# A helical minibinder against a PKD domain-containing protein

The starting design is an 86-residue minibinder that rests its first and fourth helices and its C-terminal tail against loops of the target, a PKD domain-containing protein from *Nonomuraea zeae*.

Target sequence: MCIRERISILAIDLSAGPGQSDAAGCYMPPVHFQTSVESSRQGVWVSYAWLVDGKSVSSGRSWVPEDEYTAFVTSGQYMLKAGHHTVTLRVTSPSATSKSLSFDVCALETW

Starting design: MSKEEYVDELWAILLRIQDNDGKVSKKEVKEARKLIKKIAKLDPDGKKGLKIINEAIKEYSKDKKSRIKFYRKMAKIIAILMGIDQ

This is the structural model for those sequences.
């Protein structure tokens, strides 16, 4: 019986521009995502991709130190259009899992 | 320097303002306008950006709300330069 490595993705944190995110329920672009990935094993590379609205916008890997069980995972900065979006962190190695966050982006200027 | 490099520098300014809670300095305003002027020589969308930043500078005031409005104008300029519909 092979025991798979367990990977879990913590809540995705969203960073955005200053302004009306809480009051209006939307975020001012550009947006940036980050989270931590927990691994059952130490000393491993976590391979991942960030997807926005189902499209891969970046990929990479993060190191779980030999004395830790967590890798910090960050994205780039994205200028997204106004409206509803979903970001997904897709981990492909050492085990397959994903986590998503849905959010709204504010219009940059109202008439 | 190429148009893309000027736009990258404008991005860097926007992200510094974002990291500084929307607080923008007079030096950053001057730097951003200078970059947009250079882009305007290479791309008609830079001319749109120059109009937007000049209007934002006229509206710039002494309170937090005008700093946030300036951030929004900067982000709009960058979105235009990247071809992103707002």
């Amino acid at each position: 019986m092979c025991i798979r490595e367990r990977i879990s993705i913590l809540a995705i944190d969203l960073s955005a521009g200053p302004g009306q995110s809480d009051a209006a329920g939307c975020y001012m672009p550009p947006v940036h995502f980050q989270t931590s990935v927990e691994s059952s094993r130490q000393g491993v590379w976590v391979s991942y991709a960030w997807l926005v609205d189902g499209k891969s916008v970046s990929s990479g890997r993060s190191w779980v130190p030999e004395d830790e069980y967590t890798a910090f995972v960050t994205s780039g900065q994205y200028m997204l259009k106004a409206g509803h979006h979903t970001v997904t962190l897709r981990v492909t190695s050492p085990s397959a899992t994903s986590k998503s966050l849905s959010f709204d982006v504010c219009a940059l200027e109202t008439w | 320097m190429s148009k893309e490099e000027y736009v990258d520098e404008l991005w860097a300014i926007l992200l510094r303002i974002q990291d500084n809670d929307g607080k923008v300095s007079k030096k950053e305003v001057k730097e951003a306008r200078k970059l947009i002027k250079k882009i305007a020589k290479l791309d008609p969308d830079g001319k749109k950006g120059l109009k937007i930043i000049n209007e934002a500078i006229k509206e710039y005031s002494k309170d937090k709300k005008s700093r946030i409005k300036f951030y929004r104008k900067m982000a709009k300029i960058i979105a235009i330069l990247m071809g992103i519909d707002q």

The binder's first helix meets the target around Ala16, Gly17, Pro30 and Gln77. Its fourth helix runs past the target's Pro18, Met28, Met79 and Leu108, and its tail reaches Leu80 and Lys81. All structures and binding outcomes here are computational estimates, and none has been measured. Each mutant carries one swap and is compared with the template, the best design up to that point.

## The first and fourth helices

The predicted effect of Ile68 to Leu on binding, judged against the template, is neutral. In the binder's fourth helix, isoleucine lies against the target's Gly19, whereas leucine touches the adjacent Pro18. The two nonpolar isomers appear to serve equally well, and isoleucine stays.

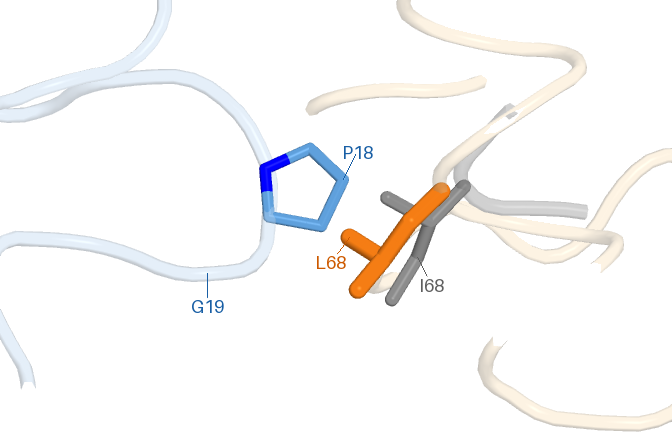
Ile68 to Leu beside target Pro18 and Gly19, with the old side chain in gray, the new one in orange and target residues in blue. The close-ups each come from a single predicted structure, whose polar contacts are dashed; only those that persist from model to model count as bonds in the text.

In the binder's first helix, Gln18 to Ser is predicted to weaken binding greatly. Glutamine lies against the target's Ala16 and Gly17 and hydrogen-bonds to the backbone of Pro30. The mutant has no reliable placement, perhaps because serine is too short to span these loops.

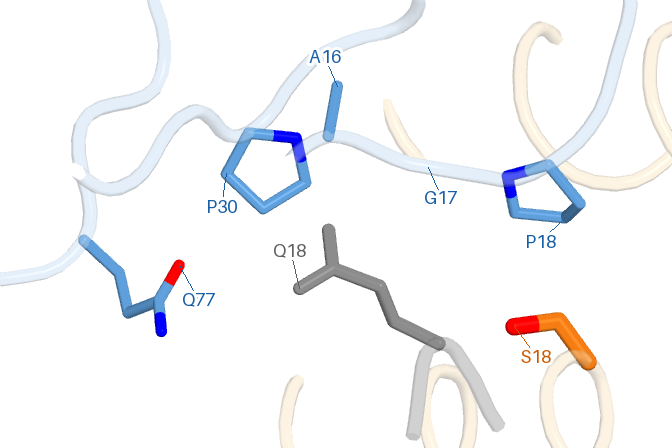
Gln18 to Ser, overlaid on the template's pose, near target Ala16, Gly17 and Pro30.

Following Ala75 to Asp, the target is expected to be bound far worse than by the template. This fourth-helix alanine touches the target's Leu108, and with aspartate the binding mode becomes uncertain. A larger, charged group is probably hard to accommodate against that nonpolar surface.

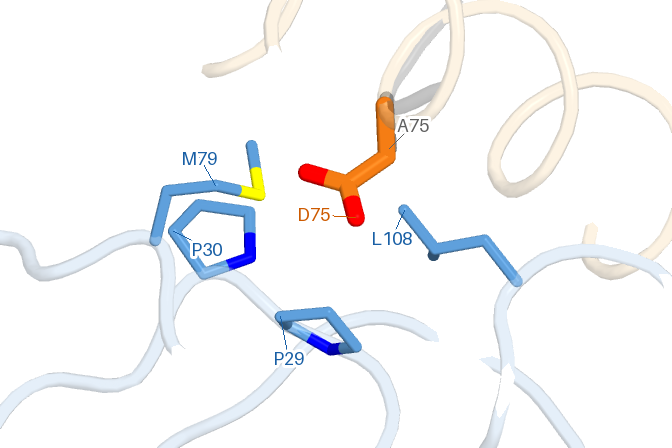
Ala75 to Asp, overlaid on the template's pose, near target Pro29, Met79 and Leu108.

The computed effect of Ala79 to Leu is a large reduction in binding. One helical turn along, the binder's Ala79 rests on the target's Met79. Leucine is also nonpolar, yet it yields no dependable pose, which suggests a shortage of room.

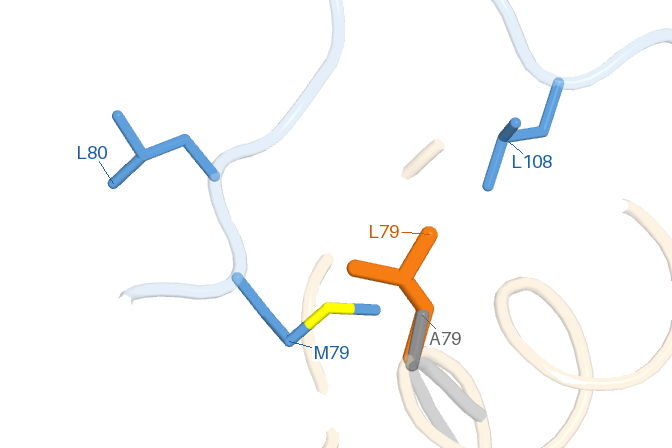
Ala79 to Leu beside target Met79, Leu80 and Leu108.

On the first helix, Trp11 to Ala sharply weakens predicted binding. The broad indole ring covers the target's Pro30, Gln77 and Met79. A methyl group presumably cannot replace that surface, and the mutant cannot be positioned with confidence.

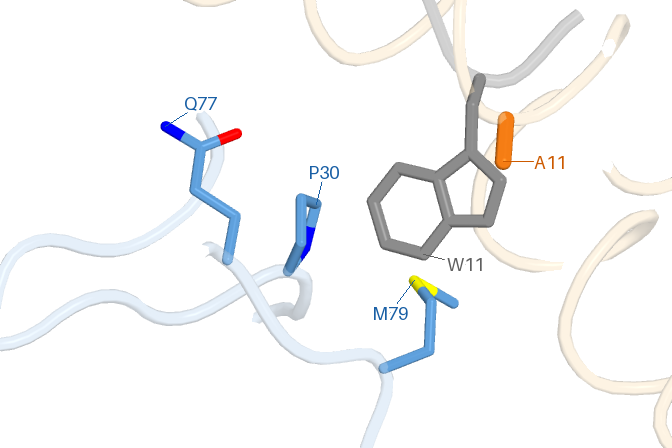
Trp11 to Ala beside target Pro30, Gln77 and Met79.

After Arg72 to Trp, the target is predicted to be bound less well than by the template. Like the arginine, this fourth-helix tryptophan contacts the target's Met28, and it also reaches Trp111. Elsewhere, the binder's Gln18 gains a hydrogen bond to the target's Ala16 backbone, while its Lys76 loses contact with the target's Leu108. That loss may outweigh the gains, though the contacts do not settle the matter.

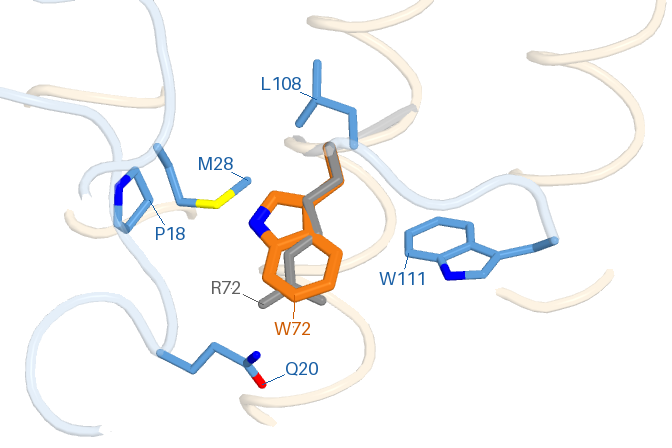
Arg72 to Trp near target Met28, Leu108 and Trp111.

The modelled effect of Leu15 to Ser is a steep drop in binding. This first-helix leucine leans on the target's Gln77. Small, polar serine probably leaves that surface uncovered, and no trustworthy pose emerges.

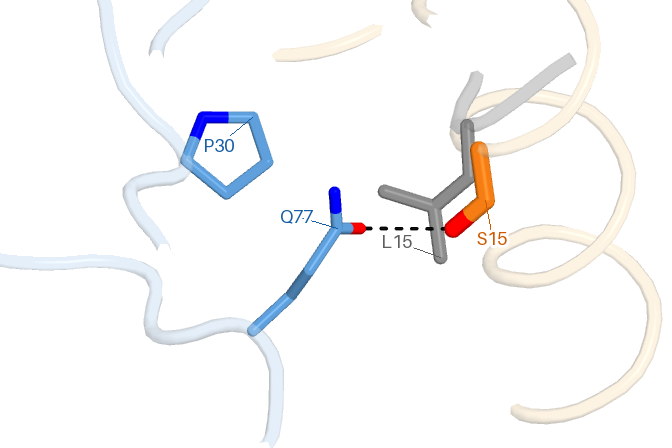
Leu15 to Ser beside target Pro30 and Gln77.

Back in the binder's fourth helix, Ala79 to Phe is predicted to weaken binding. Alanine's contact with the target's Met79 again gives way to an uncertain pose. The penalty is smaller than with leucine, so size alone does not set the cost, but both mutants point to a close fit.

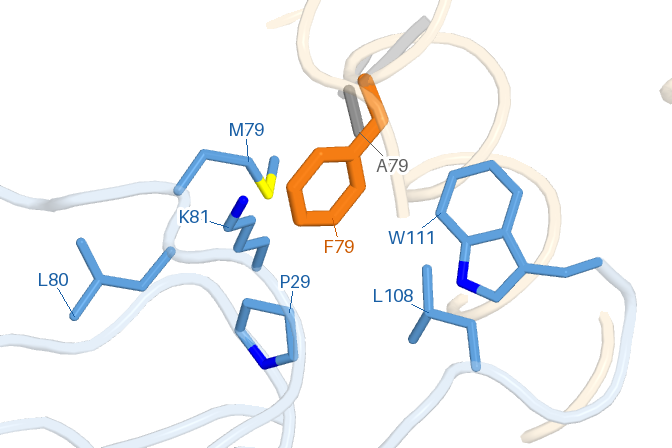
Ala79 to Phe near target Met79, Leu80, Lys81 and Leu108.

Following Leu15 to Phe, the target is expected to be bound much worse than by the template. Leucine's contact with the target's Gln77 is replaced by no well-defined arrangement. Taken with the serine mutant, this suggests that the position needs leucine's size and shape as well as its hydrophobicity.

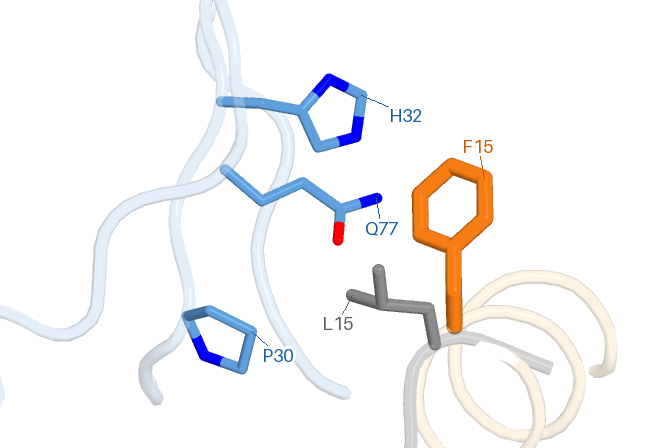
Leu15 to Phe beside target Pro30, His32 and Gln77.

## In and around the helical face

The predicted effect of Asp19 to Ala is an improvement in binding, and this mutant becomes the template. Neither side chain at this first-helix position makes a consistent contact with the target, and the binder's Met82 loses its contact with the target's Met79. The contacts thus leave the gain unexplained, though alanine's preference for helices or the removal of a charge may contribute.

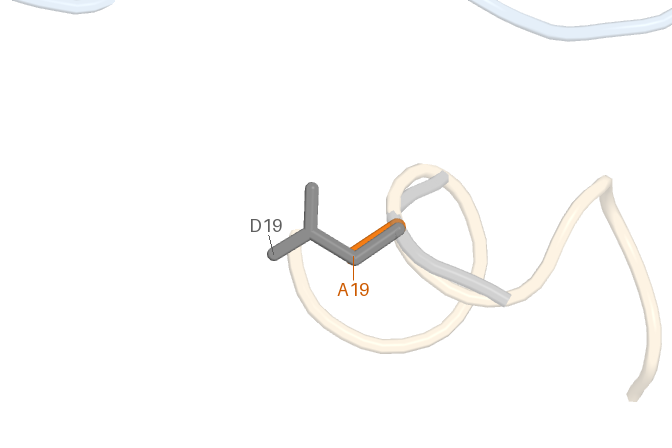
Asp19 to Ala, with no target residue near enough to be drawn.

In the same helix, Trp11 to Ile weakens computed binding. Isoleucine holds none of the ring's contacts with the target's Pro30, Gln77 and Met79. The binder's Met82 regains the target's Met79, while the binder's Ala79 loses it. As with alanine, an aliphatic side chain seems unable to cover what tryptophan does.

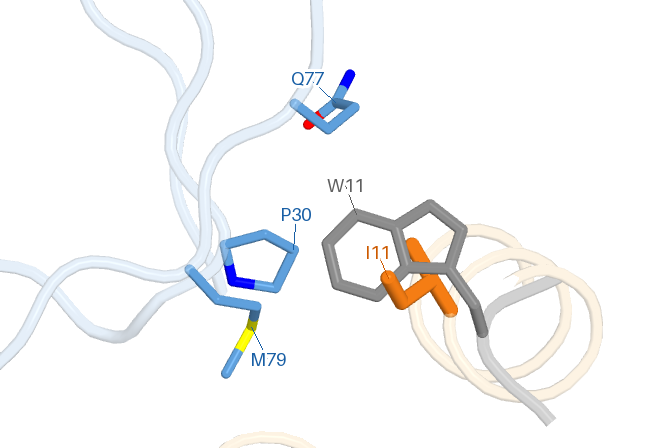
Trp11 to Ile beside target Pro30, Gln77 and Met79.

With Ala75 to Phe, the target is predicted to be bound far less well than by the template. Where alanine fits against the target's Leu108, the ring leaves the pose unresolved. Phenylalanine is uncharged, so bulk may be a difficulty it shares with aspartate.

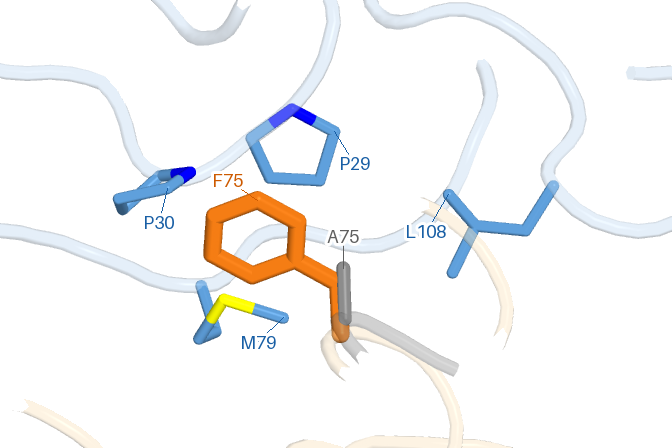
Ala75 to Phe near target Pro29, Pro30, Met79 and Leu108.

The expected effect of Ala75 to Lys is a severe reduction in binding. Again no reliable pose replaces alanine's fit against the target's Leu108. Acidic, aromatic and basic replacements all fare poorly, so limited space is the simplest inference.

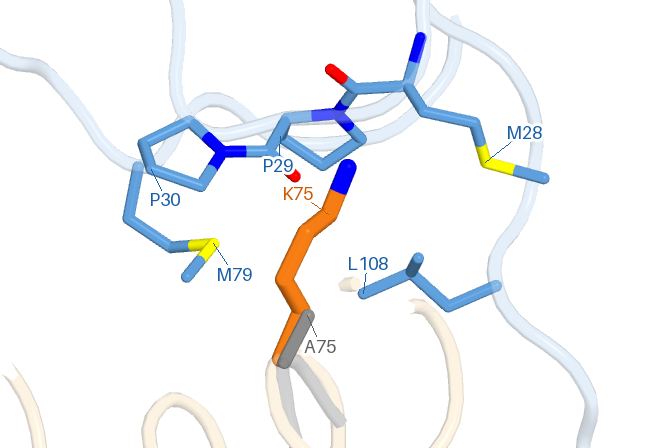
Ala75 to Lys, overlaid on the template's pose, near target Met28, Met79 and Leu108.

At the next position in the binder, Lys76 to Arg is predicted to strengthen binding, and the swap joins Ala19 in the template. Arginine keeps lysine's contact with the target's Leu108 and extends to Glu109, while the binder's Met82 returns to the target's Met79. The longer reach of its guanidinium group toward an acidic residue plausibly accounts for the gain.

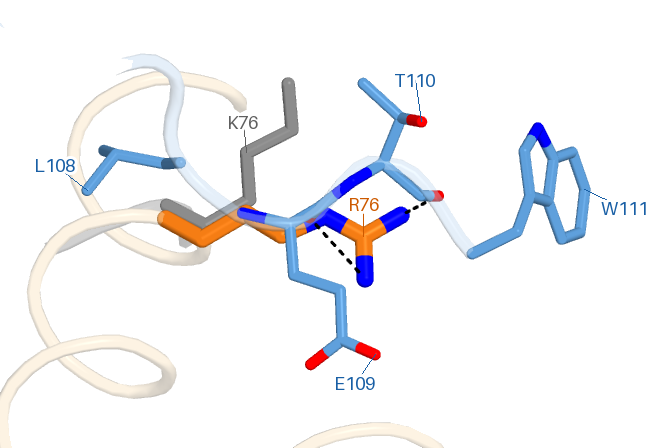
Lys76 to Arg beside target Leu108, Glu109 and Thr110.

Following Ile78 to Val, the target is expected to be bound better than by the template, and this swap is also carried forward. Both side chains at this fourth-helix position touch the target's Met79, but in the mutant the binder's Trp11 additionally reaches the target's Tyr78. Removing one carbon may let the neighboring groups settle more closely.

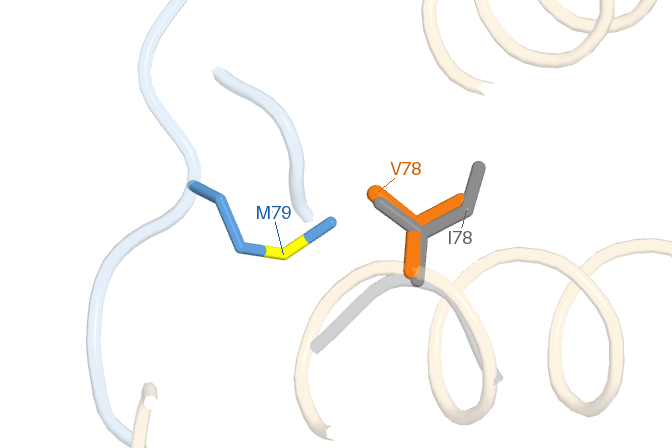
Ile78 to Val beside target Met79.

## The C-terminal tail

The computed effect of Gln86 to Leu is a reduction in binding. The binder's terminal glutamine initially hydrogen-bonds to the target's Leu80 backbone, but in the current template it bonds to the backbone of Leu108 and lies against that residue. Leucine only grazes the target's Glu109, and its side chain cannot hydrogen-bond, which likely loosens the tail.

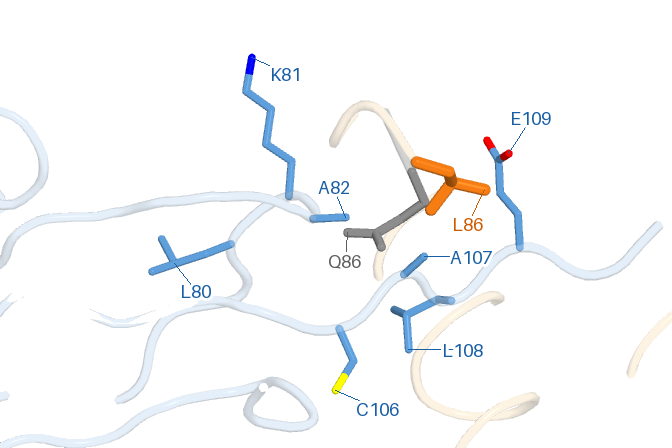
Gln86 to Leu near target Leu80, Leu108 and Glu109.

In the binder's tail, Asp85 to Pro leaves predicted binding about as it is, and aspartate is kept. Both residues merely brush the target's Lys81. The binder's Trp11 loses its contact with the target's Tyr78 at no evident cost, which cautions against crediting that contact alone for the benefit of Val78.

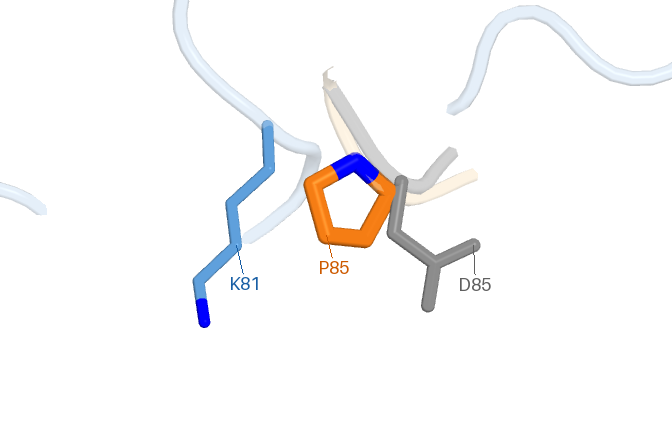
Asp85 to Pro beside target Lys81.

After Asp85 to Glu, the target is predicted to be bound about as well as by the template, which remains unchanged. Aspartate's light contact with the target's Lys81 is exchanged for a close approach to the like-charged Glu109. Any repulsion seems minor, perhaps because the tail is exposed to solvent.

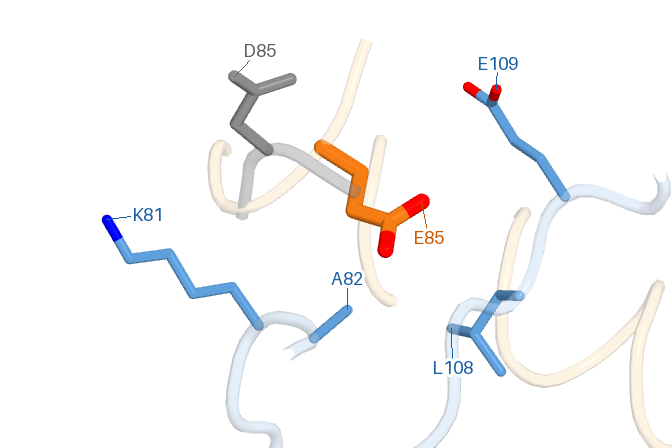
Asp85 to Glu near target Lys81 and Glu109.

## The interface as a whole

The best design combines Asp19 to Ala, Lys76 to Arg and Ile78 to Val. It is predicted to bind far better than the starting design, and its confidently modelled interface includes a salt bridge from the binder's Arg76 to the target's Glu109.

Final design: MSKEEYVDELWAILLRIQANDGKVSKKEVKEARKLIKKIAKLDPDGKKGLKIINEAIKEYSKDKKSRIKFYRKMARIVAILMGIDQ

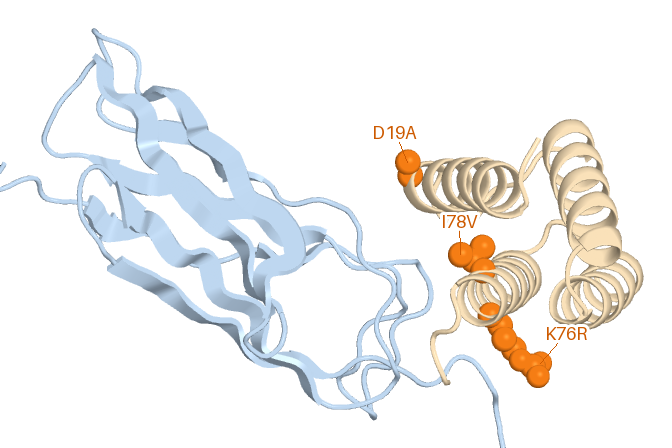
The final complex, with the target in pale blue, the binder in pale orange and the side chains that differ from the start as orange spheres.

On the binder's first helix, the predictions favor a broad aromatic Trp11 over the target's Pro30 and Met79, a medium-sized aliphatic Leu15 against its Gln77, and a long, polar Gln18 that reaches its backbone. Alanine is preferred to aspartate at position 19. On the fourth helix, they favor small alanines at 75 and 79, valine at 78 against the target's Met79, and arginine at 76 beside its Glu109. The tail does better with a hydrogen-bonding Gln86 than with leucine. The binder's Leu14, Tyr71, Met82 and Ile84 also line the interface but remain untested, while positions 68 and 85 tolerate the swaps tried.

The predictions argue against shrinking Trp11 or Gln18, making Leu15 small and polar or aromatic, placing tryptophan at 72 and, especially, enlarging Ala75 or Ala79, where the helix appears to lie close against the target.